# Side-chain replacements in a nanobody designed against AP complex subunit sigma

The target was AP complex subunit sigma.

Target sequence: MIRFILVQNRQGKTRLSKWYVPYDDDEKVHLRGEVHRLVAPRDQSNFVEVGLFFCVCVDANDNELAYLEAIHFFVEVLDTFFDNVCELDLVFNFYKVYAIVDEIFLAGEIEATSKDVILARLEELEKLE

Starting nanobody, numbered sequentially rather than by an antibody scheme: EVQLQASGGGLVQAGGSLRLSCAASGSGVSVDAMAWYRQSPGKERELVAKSSDDDTYLADSVKGRFTISNDAAKNTVDLQMNSLKPEDTAVYYCNAEKIKDVGYFHLMRNVWGQGTQVTVSS

Backbone model:
């Protein structure tokens, strides 16, 4: 089960947060800070053009590979939808980003879906704008 | 694989003290953070205290009464519970976090110990 998903920039600003466990506001503030403190020093990539850290917190009784594949899939969908996704896409199109999150991680579970299905549904949502 | 062993629960009078202890074990593996959660009947499991990289968190309901300490060399975390109240009655769970990094992707895995009952009588 997924507990939460956070996307943060290098300075620790949260650009996306999904909480699947009922945390108090005080807990959420602490967790956002802790994730940044634990994760930011560990990034050794000099080629990360996105400038974002993608963090998924899970309970450890599940298949680790499935969660890593889901994170990669999430970024792949974002890249395809936004044509090389960047931080500003998350800021200015946050509701579309959250729609993608909800397609992949419904109620804290990984959904068995395809990129084409997700993109088709997002195109339908854009028609309603 | 990381395994957690918790100890120190029991029955205590209101105003009393207990010390919970948790040790993480596993071949060649350290953990990134350790925490104590608790769950009362009919309620969701809640974070009580957490320790990582000399940072600590205490829930508002336990500040001033509980203290968390760790020993990173032994992968242990202790929760000293003072001035206990009946509302502190719960099953207390030790938790450890292990982070796996793949570029800028970070999977934080939570490992849970078996619960230990703490009962505070009035």
């Amino acid at each position: 089960m997924i507990r939460f998903i956070l996307v943060q920039n290098r300075q620790g600003k949260t650009r996306l947060s999904k909480w699947y466990v009922p945390y108090d506001d005080d807990e959420k503030v602490h967790l956002r800070g802790e994730v940044h403190r634990l994760v930011a020093p560990r990034d050794q990539s000099n080629f990360v053009e996105v400038g974002l850290f993608f963090c998924v917190c899970v309970d450890a009784n599940d298949n680790e590979l499935a969660y890593l594949e889901a994170i990669h899939f999430f970024v792949e969908v974002l890249d395809t939808f936004f044509d090389n996704v960047c931080e500003l896409d998350l800021v200015f199109n946050f509701y579309k980003v959250y729609a993608i999150v909800d397609e992949i991680f419904l109620a804290g579970e990984i959904e068995a879906t395809s990129k084409d299905v997700i993109l088709a549904r997002l195109e339908e949502l854009e028609k309603l704008e | 694989e990381v395994q957690l062993q918790a100890s120190g629960g029991g029955l205590v009078q209101a105003g009393g003290s207990l010390r919970l202890s948790c040790a993480a074990s596993g071949s060649g593996v350290s953990v990134d953070a350790m925490a104590w959660y608790r769950q009362s009947p009919g309620k969701e499991r809640e974070l009580v205290a957490k320790s990582s990289d000399d940072d600590t968190y205490l829930a508002d309901s336990v500040k001033g009464r509980f203290t968390i300490s760790n020993d990173a060399a032994k992968n242990t975390v202790d929760l000293q519970m003072n001035s206990l109240k009946p509302e502190d009655t719960a099953v207390y769970y030790c938790n450890a976090e292990k982070i796996k990094d793949v570029g800028y992707f970070h999977l934080m895995r939570n490992v849970w110990g078996q619960g230990t009952q703490v009962t505070v009588s009035s």

All structures and effects on binding are plausible estimates from computational modelling, and none was measured.

## CDR3 along the target's strand

Design 1 checked M108I in silico, and it looked like an upgrade in predicted binding. Like methionine, the isoleucine in CDR3 lay against target V35 and C57 and made backbone hydrogen bonds with target V56 and V58. The contacts therefore did not explain the gain, although a β-branched residue may suit this strand-like pairing. This design became the parent sequence.

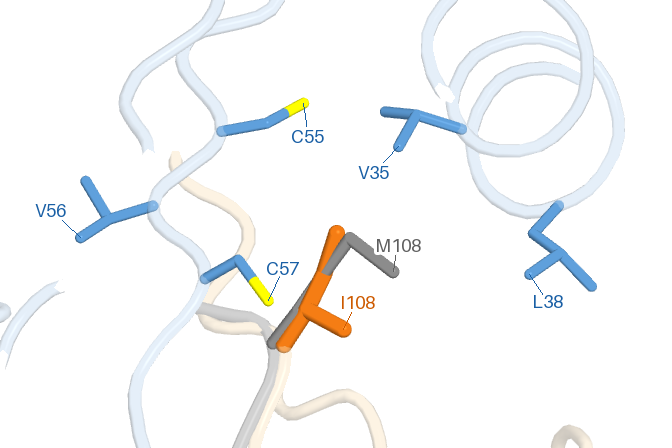
M108I near target V35, L38 and C55 to C57, with the old side chain in gray, the new one in orange and target residues in blue. The close-ups each come from a single predicted structure, whose polar contacts are dashed; only those that persist from model to model count as bonds in the text.

When Y104L+I108L was introduced in design 2, the modelled complex was weaker. Binder residue 104 exchanged its aromatic contacts with target F47 and F54 for a contact with V50. Leucine at 108 kept the backbone pairing and also touched target C55 and V56. Either replacement could have caused the decline, and neither was kept.

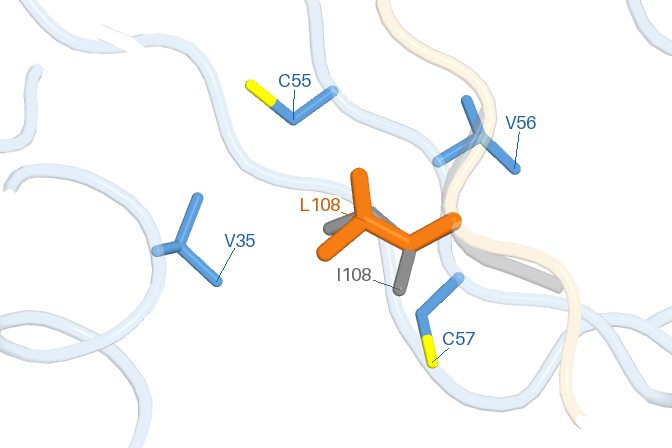
I108L near target V35, C55, V56 and C57.

## The tip of CDR3

In design 3, the binder was altered by D101L+V111W, and its predicted grip loosened greatly. Leucine at 101 gave up the salt bridge to target R42 and lay against target D43, a poor partner for a hydrocarbon. Tryptophan at 111 leaned on target A60, which valine had only grazed. Binder Y104 also lost its backbone bond to target F54. The pair was discarded.

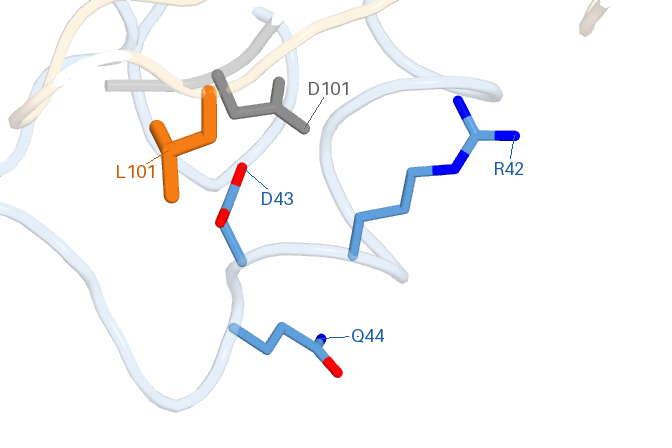
D101L near target R42, D43 and Q44.

Design 4, G103P+H106S, looked like a downgrade in silico and was dropped. Neither glycine nor proline at 103 made a consistent contact with the target. Serine at 106 preserved the backbone bonds to target F54 and V56 and still touched V39, but no longer reached F53 or C55. The missing ring may have left this hydrophobic site underfilled, though the proline could also have contributed.

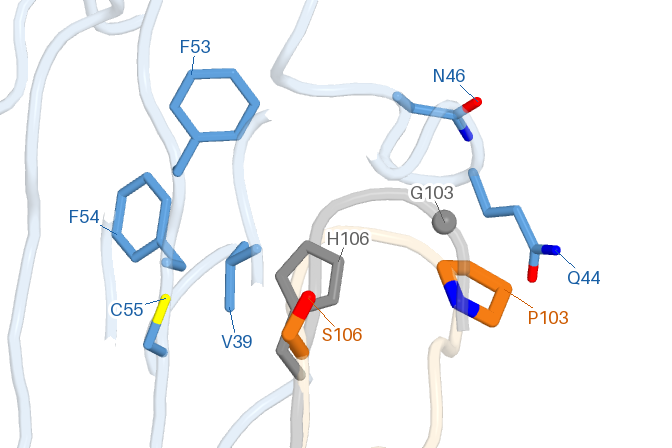
G103P+H106S near target V39, Q44, N46 and F53 to C55.

With E97G+Y104F in design 5, the complex was predicted to be much weaker. The replacements removed a binder carboxylate near target E34 and the hydroxyl of a ring that had rested on target F47 and F54. The model could not place this binder reliably, so no new contacts were available to explain the result. The parent sequence was retained.

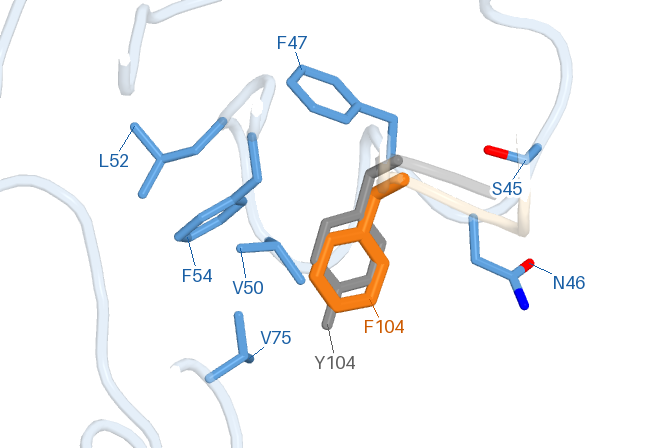
Y104F near target S45, N46, F47, V50, L52, F54 and V75.

Design 6 altered the binder by D101L alone, which loosened its predicted grip. The leucine met target F47 this time, but the salt bridge to target R42 and the bond between binder Y104 and target F54 were again lost. A greasy side chain seemed poorly suited to the polar target loop around R42, and it was not adopted.

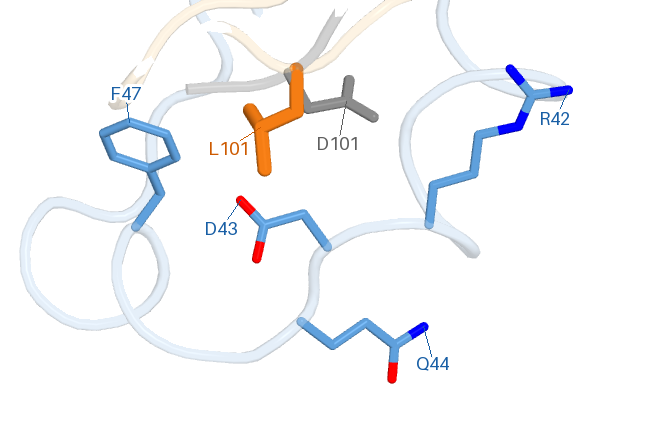
D101L near target R42, D43, Q44 and F47.

Design 7 checked D101S+F105G, which scored as a predicted upgrade. Serine at 101 only brushed target R42, and glycine at 105 gave up the ring's close contacts with target F54, I71, H72 and V75. The neighbouring binder Y104, however, now lay against target H72 and hydrogen-bonded to it. Removing the phenyl ring may have let the loop resettle, although the two replacements were not separated. The R42 salt bridge from this position was evidently dispensable, and both replacements entered the parent sequence.

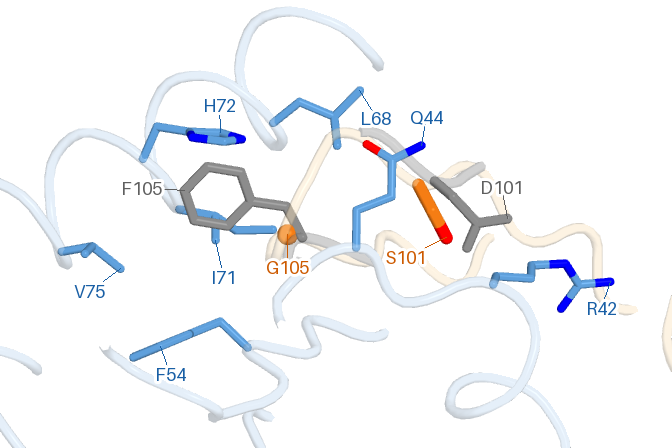
D101S+F105G near target R42, Q44, F54, L68, I71, H72 and V75.

## Both ends of the strand pairing

When G103P+N110D was introduced in design 8, the modelled complex was far weaker. Proline at 103 gained a backbone hydrogen bond to target S45. Aspartate at 110 formed a salt bridge with target R3, but lost asparagine's side-chain bond to the target V58 backbone and its main-chain bond to A60. Binder Y104 also left target F54. Neither replacement was carried forward.

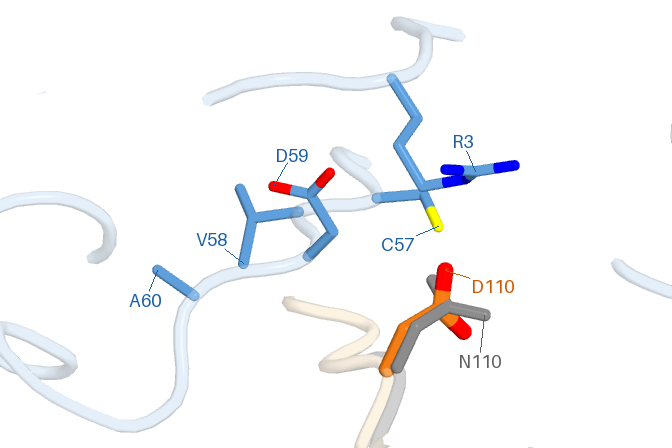
N110D near target R3 and C57 to A60.

In design 9, the binder was altered by H106Y+N110D, and its predicted grip slackened sharply. In the parent sequence, H106 sat among target V39, D43, F53 and C55, while N110 bonded to target V58 and A60. No dependable binding arrangement emerged with both replaced, so the contacts offered no explanation, and the design was set aside.

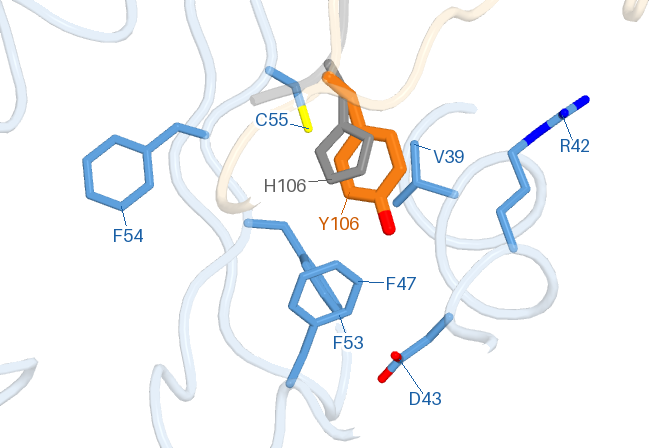
H106Y near target V39, R42, D43, F47 and F53 to C55.

Design 10, D55E+N110D, looked like a large downgrade in silico and was also set aside. The longer glutamate in CDR2 touched target R37 but lost the salt bridge to it. Aspartate at 110 again paired with target R3 and lacked the side-chain bond to V58, and here its charge lay close to that of target D59.

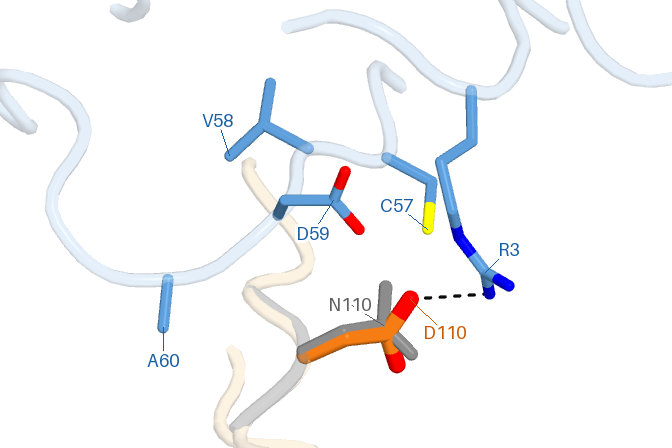
N110D near target R3 and C57 to A60.

With H106Y alone in design 11, the predicted complex was weaker. Tyrosine kept the backbone pairing and most of histidine's contacts, and added a hydrogen bond to the target R42 backbone. Binder Y104, however, lost its packing against target F54 and its hydrogen bond to H72. The larger ring may have shifted the loop, and histidine was retained.

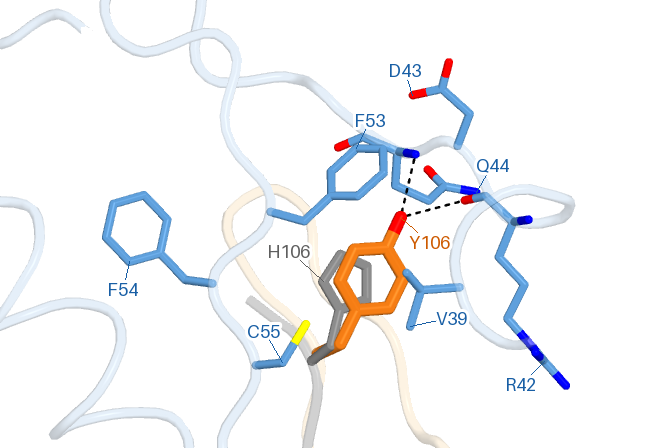
H106Y near target V39, R42 to Q44 and F53 to C55.

Design 12 altered the binder by N110D alone, and its computed grip loosened greatly. The salt bridge to target R3 came with an unfavorable approach to target D59 and loss of the backbone bond to A60. Unlike asparagine, aspartate cannot donate a side-chain hydrogen bond, and that link to target V58 was absent from every reliably modelled N110D design. This replacement could by itself account for the declines in designs 8 to 10, and asparagine stayed.

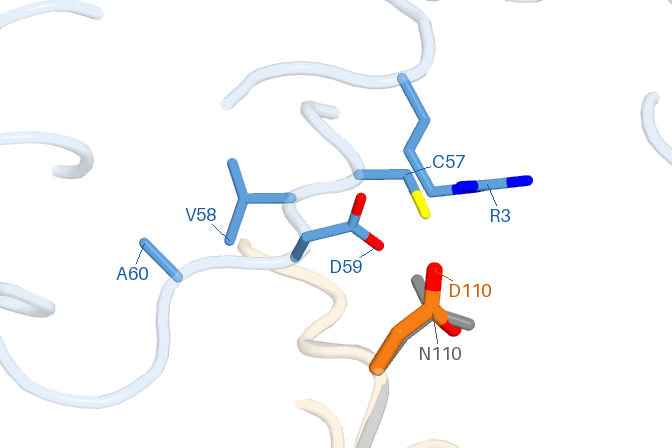
N110D near target R3 and C57 to A60.

Design 13 checked L107I, which looked like a wash for predicted binding. Isoleucine kept the contacts with target Y67 and L68 but drew away from V56, V58 and E64. Elsewhere, binder S52 bonded to target E34 and binder Y104 reached target I71, perhaps offsetting the loss. The parent sequence kept leucine.

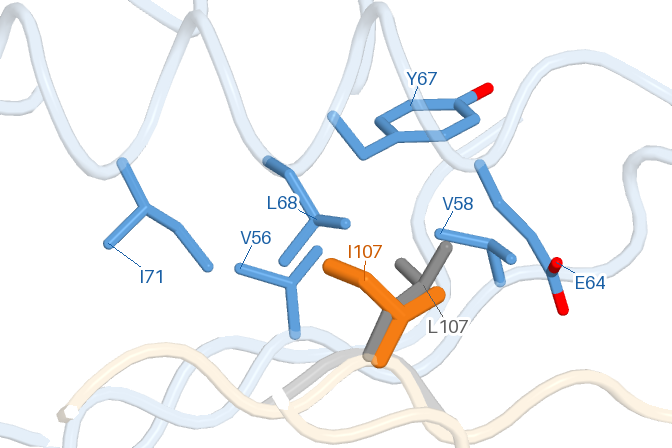
L107I near target V56, V58, E64, Y67, L68 and I71.

## CDR3 and CDR2 against the target's helices

When G103L+Y104V was introduced in design 14, the modelled complex was much weaker. Leucine at 103 merely skimmed target F47. Valine at 104 retained only the contact with target V75, losing tyrosine's packing and hydrogen bonds with F54 and H72. Valine was probably too short to span this site, though the loss of a flexible glycine may also have mattered. The pair was rejected.

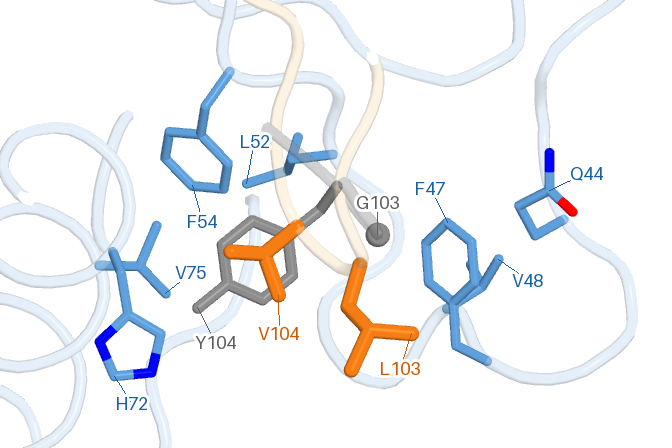
G103L+Y104V near target Q44, F47, V48, L52, F54, H72 and V75.

In design 15, the binder was altered by K100Y+V102Y, which loosened its predicted grip. Tyrosine at 100 forfeited lysine's salt bridge to target E64 and hardly reached L68. Tyrosine at 102 kept valine's contacts and added packing against target H72. The lost charge pair was a plausible but unisolated cause, and the parent sequence was unchanged.

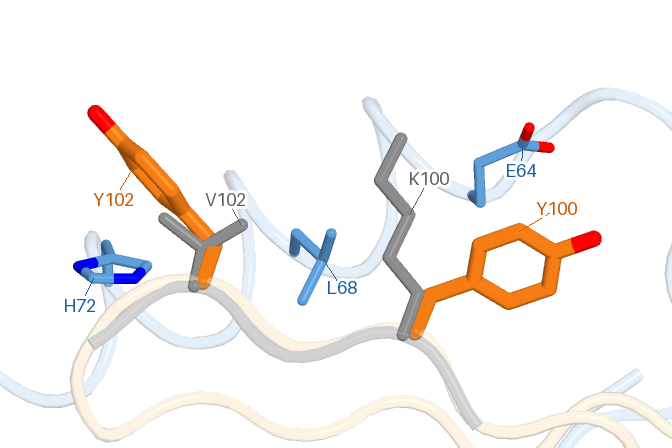
K100Y+V102Y near target E64, L68 and H72.

Design 16, E97W+G103P, looked like an upgrade in silico. Binder E97 had placed a negative charge beside target E34, whereas tryptophan nestled among target F4, L31, E34, V35 and L38. Proline at 103 made a backbone hydrogen bond with target N46, while binder Y104 lost its backbone bond to target F54. Exchanging repulsion for hydrophobic burial was the likelier source of the gain, although neither replacement was tested alone. Both entered the parent sequence.

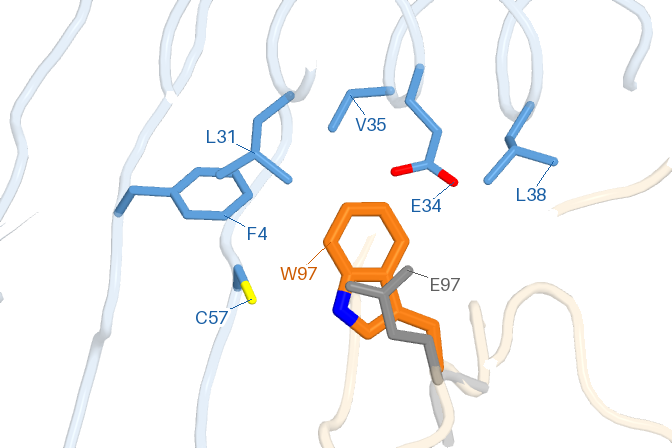
E97W near target F4, L31, E34, V35, L38 and C57.

With Y57S in design 17, the predicted complex was far weaker. The CDR2 tyrosine had rested against target H30, and serine made no lasting contact. Binder L47, K50 and S52 also lost contacts with target E27, L31 and E34, respectively. The ring thus appeared to steady this side of the nanobody on the target helix, and it was retained.

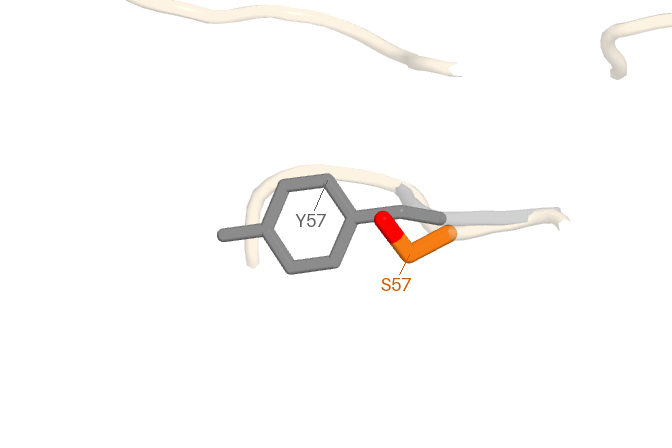
Y57S with the old binder laid onto the new pose and no target residue near enough to be drawn.

## The interface as a whole

Design 16 was the best overall, carrying E97W+D101S+G103P+F105G+M108I. Its interface was modelled with confidence, and its predicted binding was far better than that of the starting nanobody.

Final sequence: EVQLQASGGGLVQAGGSLRLSCAASGSGVSVDAMAWYRQSPGKERELVAKSSDDDTYLADSVKGRFTISNDAAKNTVDLQMNSLKPEDTAVYYCNAWKIKSVPYGHLIRNVWGQGTQVTVSS

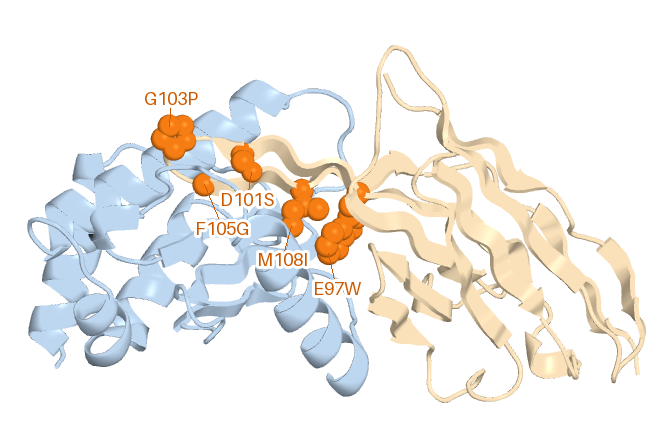
The whole final complex, with the target in pale blue, the binder in pale orange and side chains that differ from the start as orange spheres.

The predictions favored a CDR3 whose residues 106 to 110 paired with the backbone of target F54 to V58. Along this stretch they preferred histidine to tyrosine at 106, accepted leucine or isoleucine at 107, preferred isoleucine to methionine at 108, and strongly favored a hydrogen-bond-donating asparagine over aspartate at 110. Aromatic binder residues lay against the target helices: W97 in the hydrophobic patch beside E34, Y57 on H30, and Y104 on I71 and H72. The best design also had serine at 101, hydrogen-bonded to target R42, with proline at 103 and glycine at 105, though each was adopted only as part of a pair.

The predictions argued against an acid at binder position 110, leucine at 101, a larger ring at 106 and a small side chain at 57. Less directly, they discouraged aliphatic residues at 104 and replacing the lysine at 100.